User: My target is an acyl-CoA thioesterase from Bacteroidota. What is its binding site like?

Target sequence: MDYQYLHSFPIQIRWNDIDVLGHTTNSVYQQYFDLGRLQYFNDVLKEQMDFQEEGLILASISVNYFNPINLYDKIEVRTKIVRLGNKSLEMHQIVFNLSTNVTAAESKGIMVGFSGKDNKTIPVPERWRNRIAEFEKDIDFGL

Starting 66-residue minibinder: SLDDLDNDEKDEVIDKILDKVEPKIKLLRELAEKSPNGSASLPATVDVEFKGKQMRFTVTLQMSLQ

Folding the sequences together gives this model.
Amino acid sequence: MDYQYLHSFPIQIRWNDIDVLGHTTNSVYQQYFDLGRLQYFNDVLKEQMDFQEEGLILASISVNYFNPINLYDKIEVRTKIVRLGNKSLEMHQIVFNLSTNVTAAESKGIMVGFSGKDNKTIPVPERWRNRIAEFEKDIDFGL
Amino acid sequence: SLDDLDNDEKDEVIDKILDKVEPKIKLLRELAEKSPNGSASLPATVDVEFKGKQMRFTVTLQMSLQ
């Protein structure tokens, strides 16, 4: 299913992001996804996480690469939460190339609630669930 | 794969995955605490049984203490 992404974050491609064959490495795409994810939580959760009390761990399930990017392309990371479970949320991300109008890569993962002080998984805080549901207006989370 | 499951089925399978990986999360935290930037990554391969079938998942666990 193709999702309607409501969050995007522009990425500046750096010279060293492109290898000698004109391709971007997997580790560079991961950096783009990380930046988009950080910005999503800053924009949507509107608080700084205290990992000792309430944090999120990423369990990345799949990453797929479809189309190349070039140094002067305009790209952005689009991020969406598509499911809220008890201790987890499902996050889908793409790198979208605005210059070529195609998806360059996708990442699908689960963010897991975690307490650093208790060293155990925890339910996703209710206030985070509410803020995500308020932002992702096109998804019925059944809250 | 998870893409073939509905949301209730996903919740059940993900809970089973989380049960299996929880011991590795302690190791992941120790690695993140020792890392210069407070971040660490661990691969995990887990087998879960769902509806009589064995399913194998390879996941990458990532933690940042920042």

Advisor: The site spans strands carrying the target's hydrophobic Ile57, Ile110, Val112 and Phe114, bordered by loops with Phe51, Asn86 and Lys87. The binder lays its first helix across this surface and pairs its second strand with the backbone of target Leu58 and Ser60. All structures and binding effects here come from computation, not measurement. Each candidate is built on and compared with the reference, the best design so far.

User: What does T60S do?

Advisor: It ranks about the same. Binder Thr60, in the second strand, makes a backbone hydrogen bond with target Ser60. Serine keeps it, suggesting that threonine's methyl group adds little here.

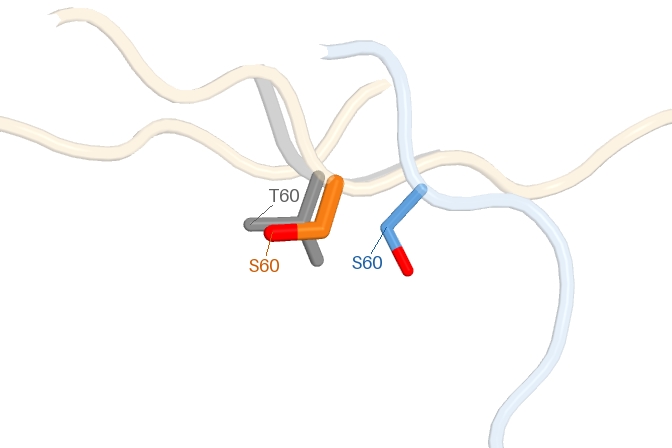
T60S beside target Ser60, with the old side chain gray, the new one orange and the target blue. Throughout, dashed lines are the polar contacts of just the one model drawn; the discussion ignores those that don't recur across predictions.

User: And D3N with R29K?

Advisor: The ranking hardly moves. Neutralizing Asp3, in the binder's opening loop, removes a salt bridge to target Lys108. On the helix, Lys29 trades arginine's hydrogen bond to the target's Gly116 backbone for packing against Phe114 and Gly116.

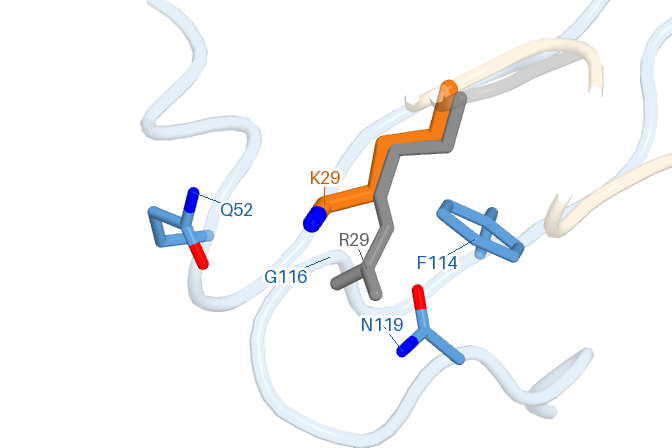
R29K near target Gln52, Phe114, Gly116 and Asn119.

User: How about K26I and L65W?

Advisor: This candidate is roughly level with the reference. Binder Ile26 rests on target Asn119 as lysine does, and Trp65, in the binder's tail, meets target Phe51 as leucine does. The larger ring brings no evident benefit.

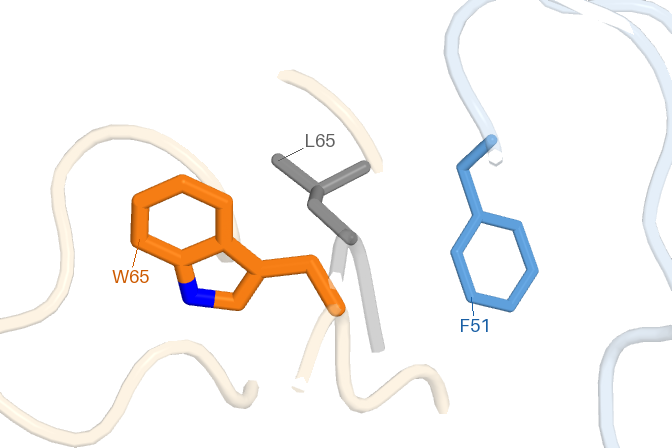
L65W beside target Phe51.

User: What about E22D with T60S?

Advisor: Again, the rank is essentially unchanged. Binder Glu22 only grazes target Lys120 and Thr121, whereas aspartate packs against the former and hydrogen-bonds to the latter. Binder residue 60 loses its backbone bond, possibly offsetting that gain.

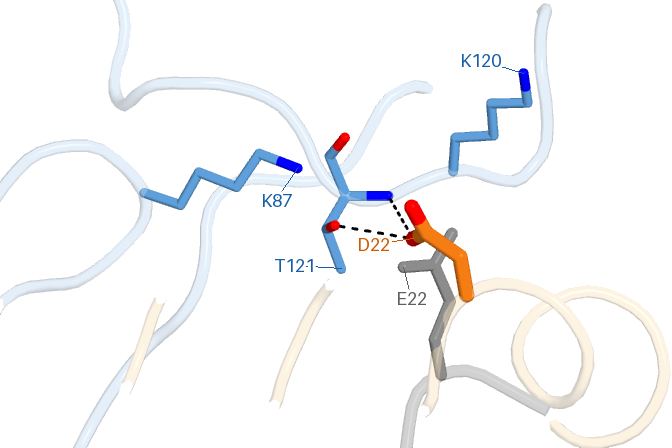
E22D near target Lys87, Lys120 and Thr121.

User: What happens with V21I and R29F?

Advisor: The pair ranks far better and becomes the reference. Binder residue 21 has no lasting target contact either way. Phe29 replaces arginine's hydrogen bond with packing against target Phe114 and Gly116, while binder Glu33 gains a hydrogen bond to target Gln52. An aromatic ring plausibly suits this hydrophobic patch, though neither mutation is tested alone.

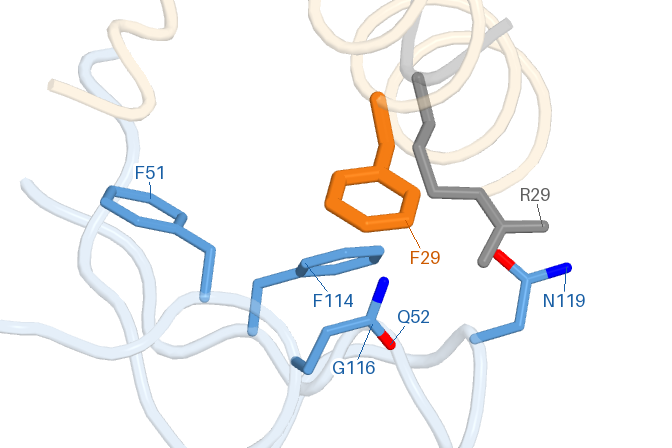
R29F among target Phe51, Gln52, Phe114 and Gly116.

User: How do E22D and T60S fare on this reference?

Advisor: Now they rank far worse. Here binder Glu22 packs against target Lys120 and hydrogen-bonds to Thr121, and the shorter aspartate scarcely reaches either. The backbone bond to target Ser60 also disappears. The same mutations may cost more once there are contacts to lose.

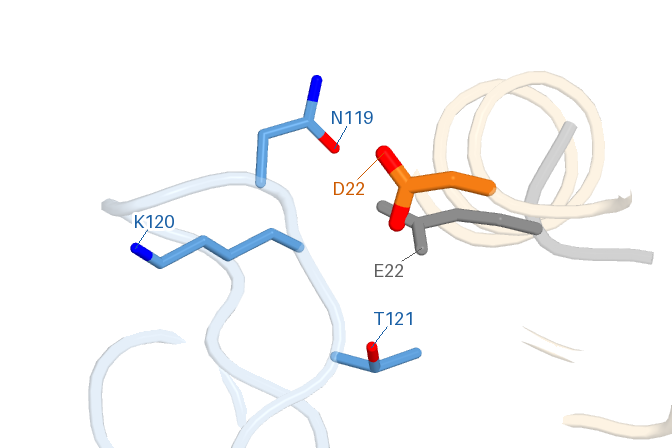
E22D near target Asn119, Lys120 and Thr121.

User: And E22D, I25A and Q66N together?

Advisor: That candidate ranks far worse. Binder Asp22 does engage target Lys120 and Thr121, but Ala25, on the helix, loses target Ile57 and keeps only Phe114. The binder's terminal residue gives up a faint touch on target Leu38. Reduced packing might contribute, but the three effects cannot be separated.

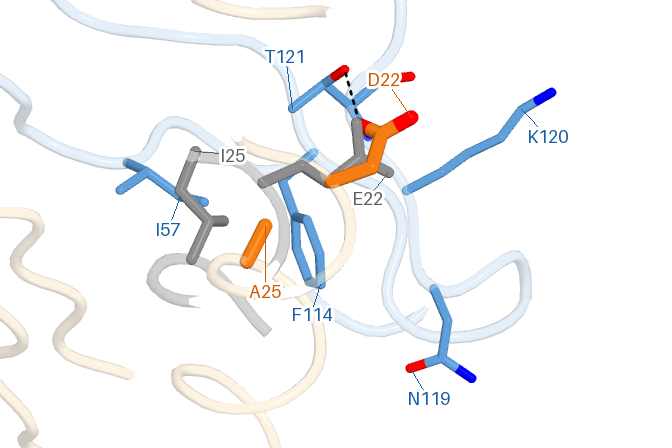
E22D and I25A with target Ile57, Phe114, Lys120 and Thr121.

User: What about E22D with S64N?

Advisor: It ranks worse. Binder Asp22 loses glutamate's hold on target Lys120 and Thr121, while strand residue 64 merely brushes target Phe51 in either form. The visible loss is at 22, although that does not establish the cause.

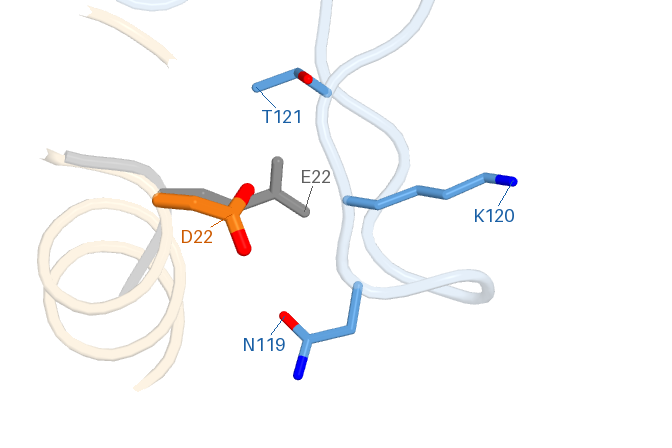
E22D beside target Asn119, Lys120 and Thr121.

User: Suppose the mutations are L18A, E22D and Q66N?

Advisor: The result ranks worse. On the binder's helix, Ala18 exchanges target Val112 for Thr121, and Asp22 stays engaged with target Lys120 and Thr121. Asn66 leaves target Leu38. Binder Asp15 gains hydrogen bonds to target Asn86 and Lys87, but the binder's bonds to target Gln52 and Ser60 vanish, perhaps outweighing them.

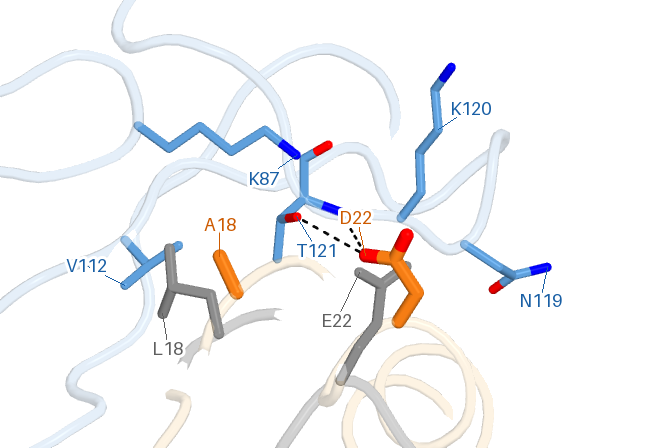
L18A and E22D with target Lys87, Val112, Lys120 and Thr121.

User: What do I25F, E33Y and T60L give?

Advisor: They rank worse than the reference. Binder Phe25 adds target Val112 and Thr121 to its contacts, and Leu60 preserves the backbone pairing. However, Tyr33 loses the hydrogen bond to target Gln52, and the helix loses packing against target Lys87 and Lys120. The bulkier ring may disturb its neighbors.

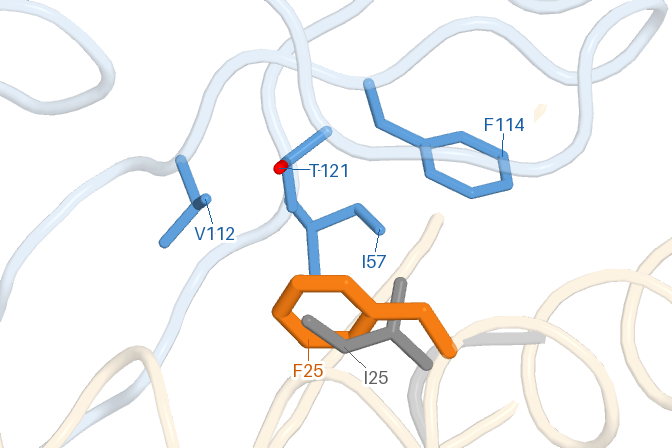
I25F among target Ile57, Val112, Phe114 and Thr121.

User: How about S39K, K51Q and V59L?

Advisor: This candidate ranks better, so all three carry forward. In the binder's second strand, Leu59 packs against target Ile61, which valine hardly reaches. Binder residues 39 and 51 make no stable target contact before or after. Leucine's extra reach is a plausible explanation, but the other mutations could help indirectly.

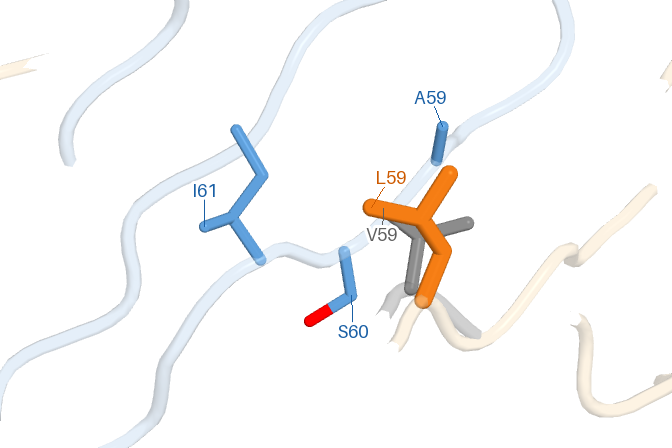
V59L beside target Ala59, Ser60 and Ile61.

User: What does L18A do alone?

Advisor: It ranks better and joins the reference. Binder Ala18 keeps target Lys87 and swaps Val112 for Thr121. Binder Asp11 and Asp15 gain hydrogen bonds to target Asn86, although contacts with target Arg83, Phe114 and Gln52 are lost. A smaller side chain may let the helix settle toward that loop. The earlier candidate containing L18A probably suffers from its other mutations or its background.

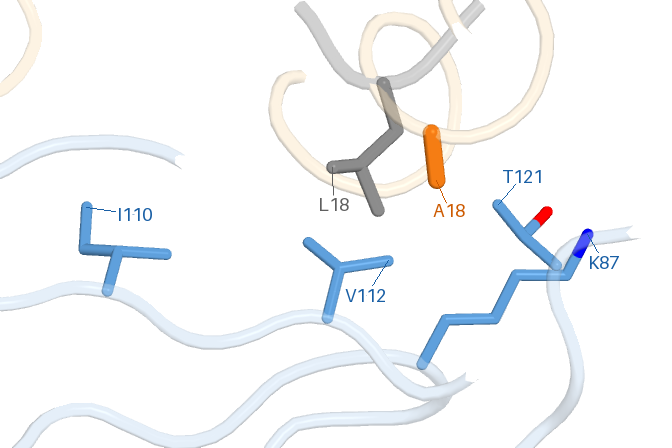
L18A near target Lys87, Ile110, Val112 and Thr121.

User: And A18Y with D19T?

Advisor: Together they rank far worse. In the reference, binder Ala18 sits against target Lys87 and Thr121, and Asp19 forms a salt bridge with that lysine. The candidate cannot be placed reliably on the target, so its contacts are unknown. Crowding by tyrosine and loss of the charge are both reasonable suspects.

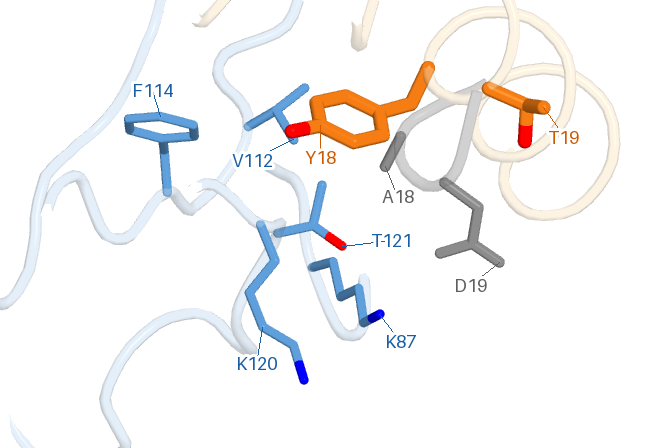
A18Y and D19T with target Lys87, Val112 and Thr121.

User: What about E30K and K34E?

Advisor: They leave the rank about where it is. Neither binder helix position engages the target with either charge, which probably explains the indifference.

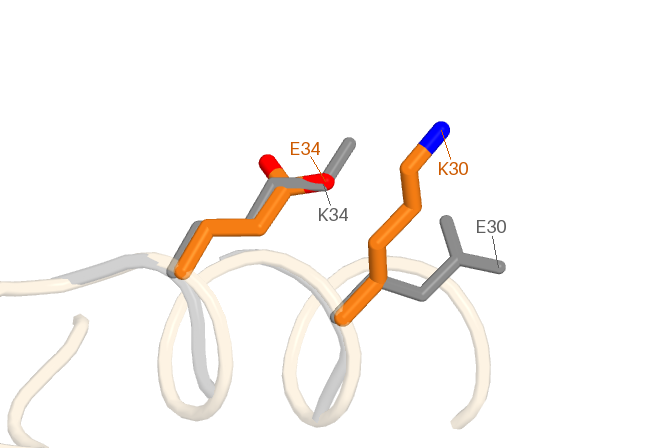
E30K and K34E, with no target residue close enough to draw.

User: How do N7H, I14Q and L65F fare?

Advisor: This combination ranks far worse. The binder positions keep their respective target partners, Arg83, Ile110 and Phe51, but binder Lys10 loses its salt bridge to target Glu90. Gln14 also puts a polar amide against hydrophobic target Ile110, a likely penalty, though not an isolated one.

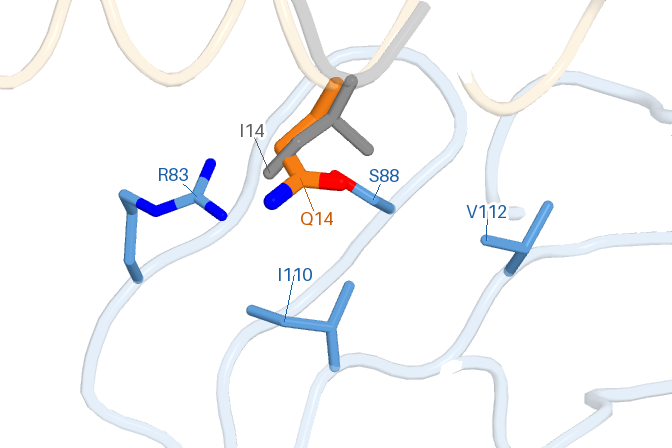
I14Q among target Arg83, Ser88, Ile110 and Val112.

User: What happens with I25A and S64N?

Advisor: The pair ranks better and makes the new reference. Binder Ile25 touches target Ile57, Phe114, Asn119, Lys120 and Thr121, while alanine retains only Phe114. Residue 64 still just skims target Phe51. Meanwhile, binder Phe29 regains target Phe114, and binder Met63 packs against target Phe51. Less bulk may seat these neighbors better. The earlier I25A candidate has different accompanying mutations and still carries Leu18, so context appears to matter.

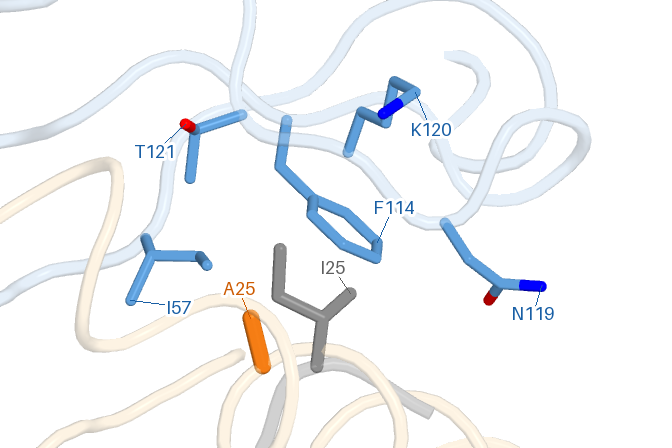
I25A near target Ile57, Phe114, Asn119, Lys120 and Thr121.

User: And A25W with K26W?

Advisor: That ranks far worse. Binder Trp25 reaches target Ile57 as well as Phe114, but Trp26 nearly loses lysine's contact with target Asn119. Further along the helix, binder Asp11 and Asp15 lose contacts with target Asn86, suggesting that two large rings shift the helix away from that loop.

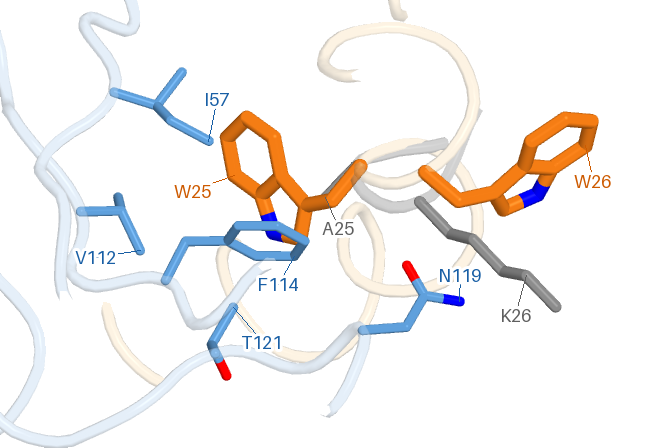
A25W and K26W with target Ile57, Phe114 and Asn119.

User: Which design is best overall?

Advisor: The one carrying L18A, V21I, I25A, R29F, S39K, K51Q, V59L and S64N. It ranks far better than the start, and its interface is predicted with confidence.

Final sequence: SLDDLDNDEKDEVIDKIADKIEPKAKLLFELAEKSPNGKASLPATVDVEFQGKQMRFTLTLQMNLQ

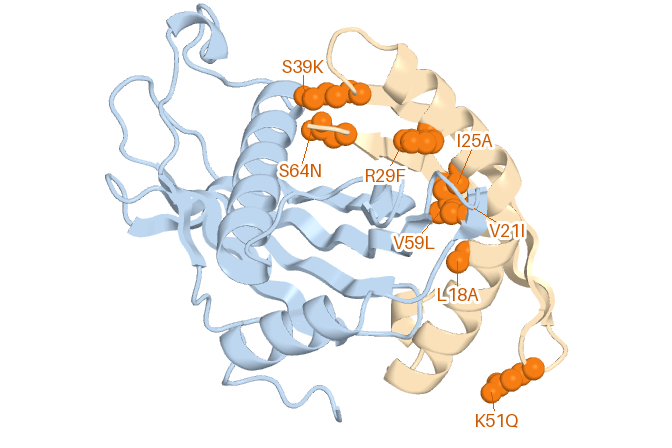
The final complex, with the target pale blue, the binder pale orange and side chains that differ from the start as orange spheres.

User: What does this target want from a binder?

Advisor: The predictions favor a helix with hydrophobic Ile14 against target Ile110, small alanines at 18 and 25, and aromatic Phe29 beside target Phe51 and Phe114. Of these choices, only Ala18 is supported by a single mutation. Polar binder residues flank them: Lys10 pairs with target Glu90, Asp11, Asp15 and Asp19 engage the target's Asn86 and Lys87 loop, Glu22 reaches target Thr121, and Glu33 meets target Gln52.

Along the binder's second strand and tail, they favor backbone pairing between Gln62 and target Leu58, with hydrophobic side chains at 61, 63 and 65 covering target Ala59, Ile57 and Phe51.

They disfavor candidates with aromatic bulk at binder positions 18 or 25, a polar residue at 14, no acid at 19 or, usually, a shorter acid at 22, although each warning comes from combined mutations. How the whole helix fits appears to matter more than how much any one side chain touches.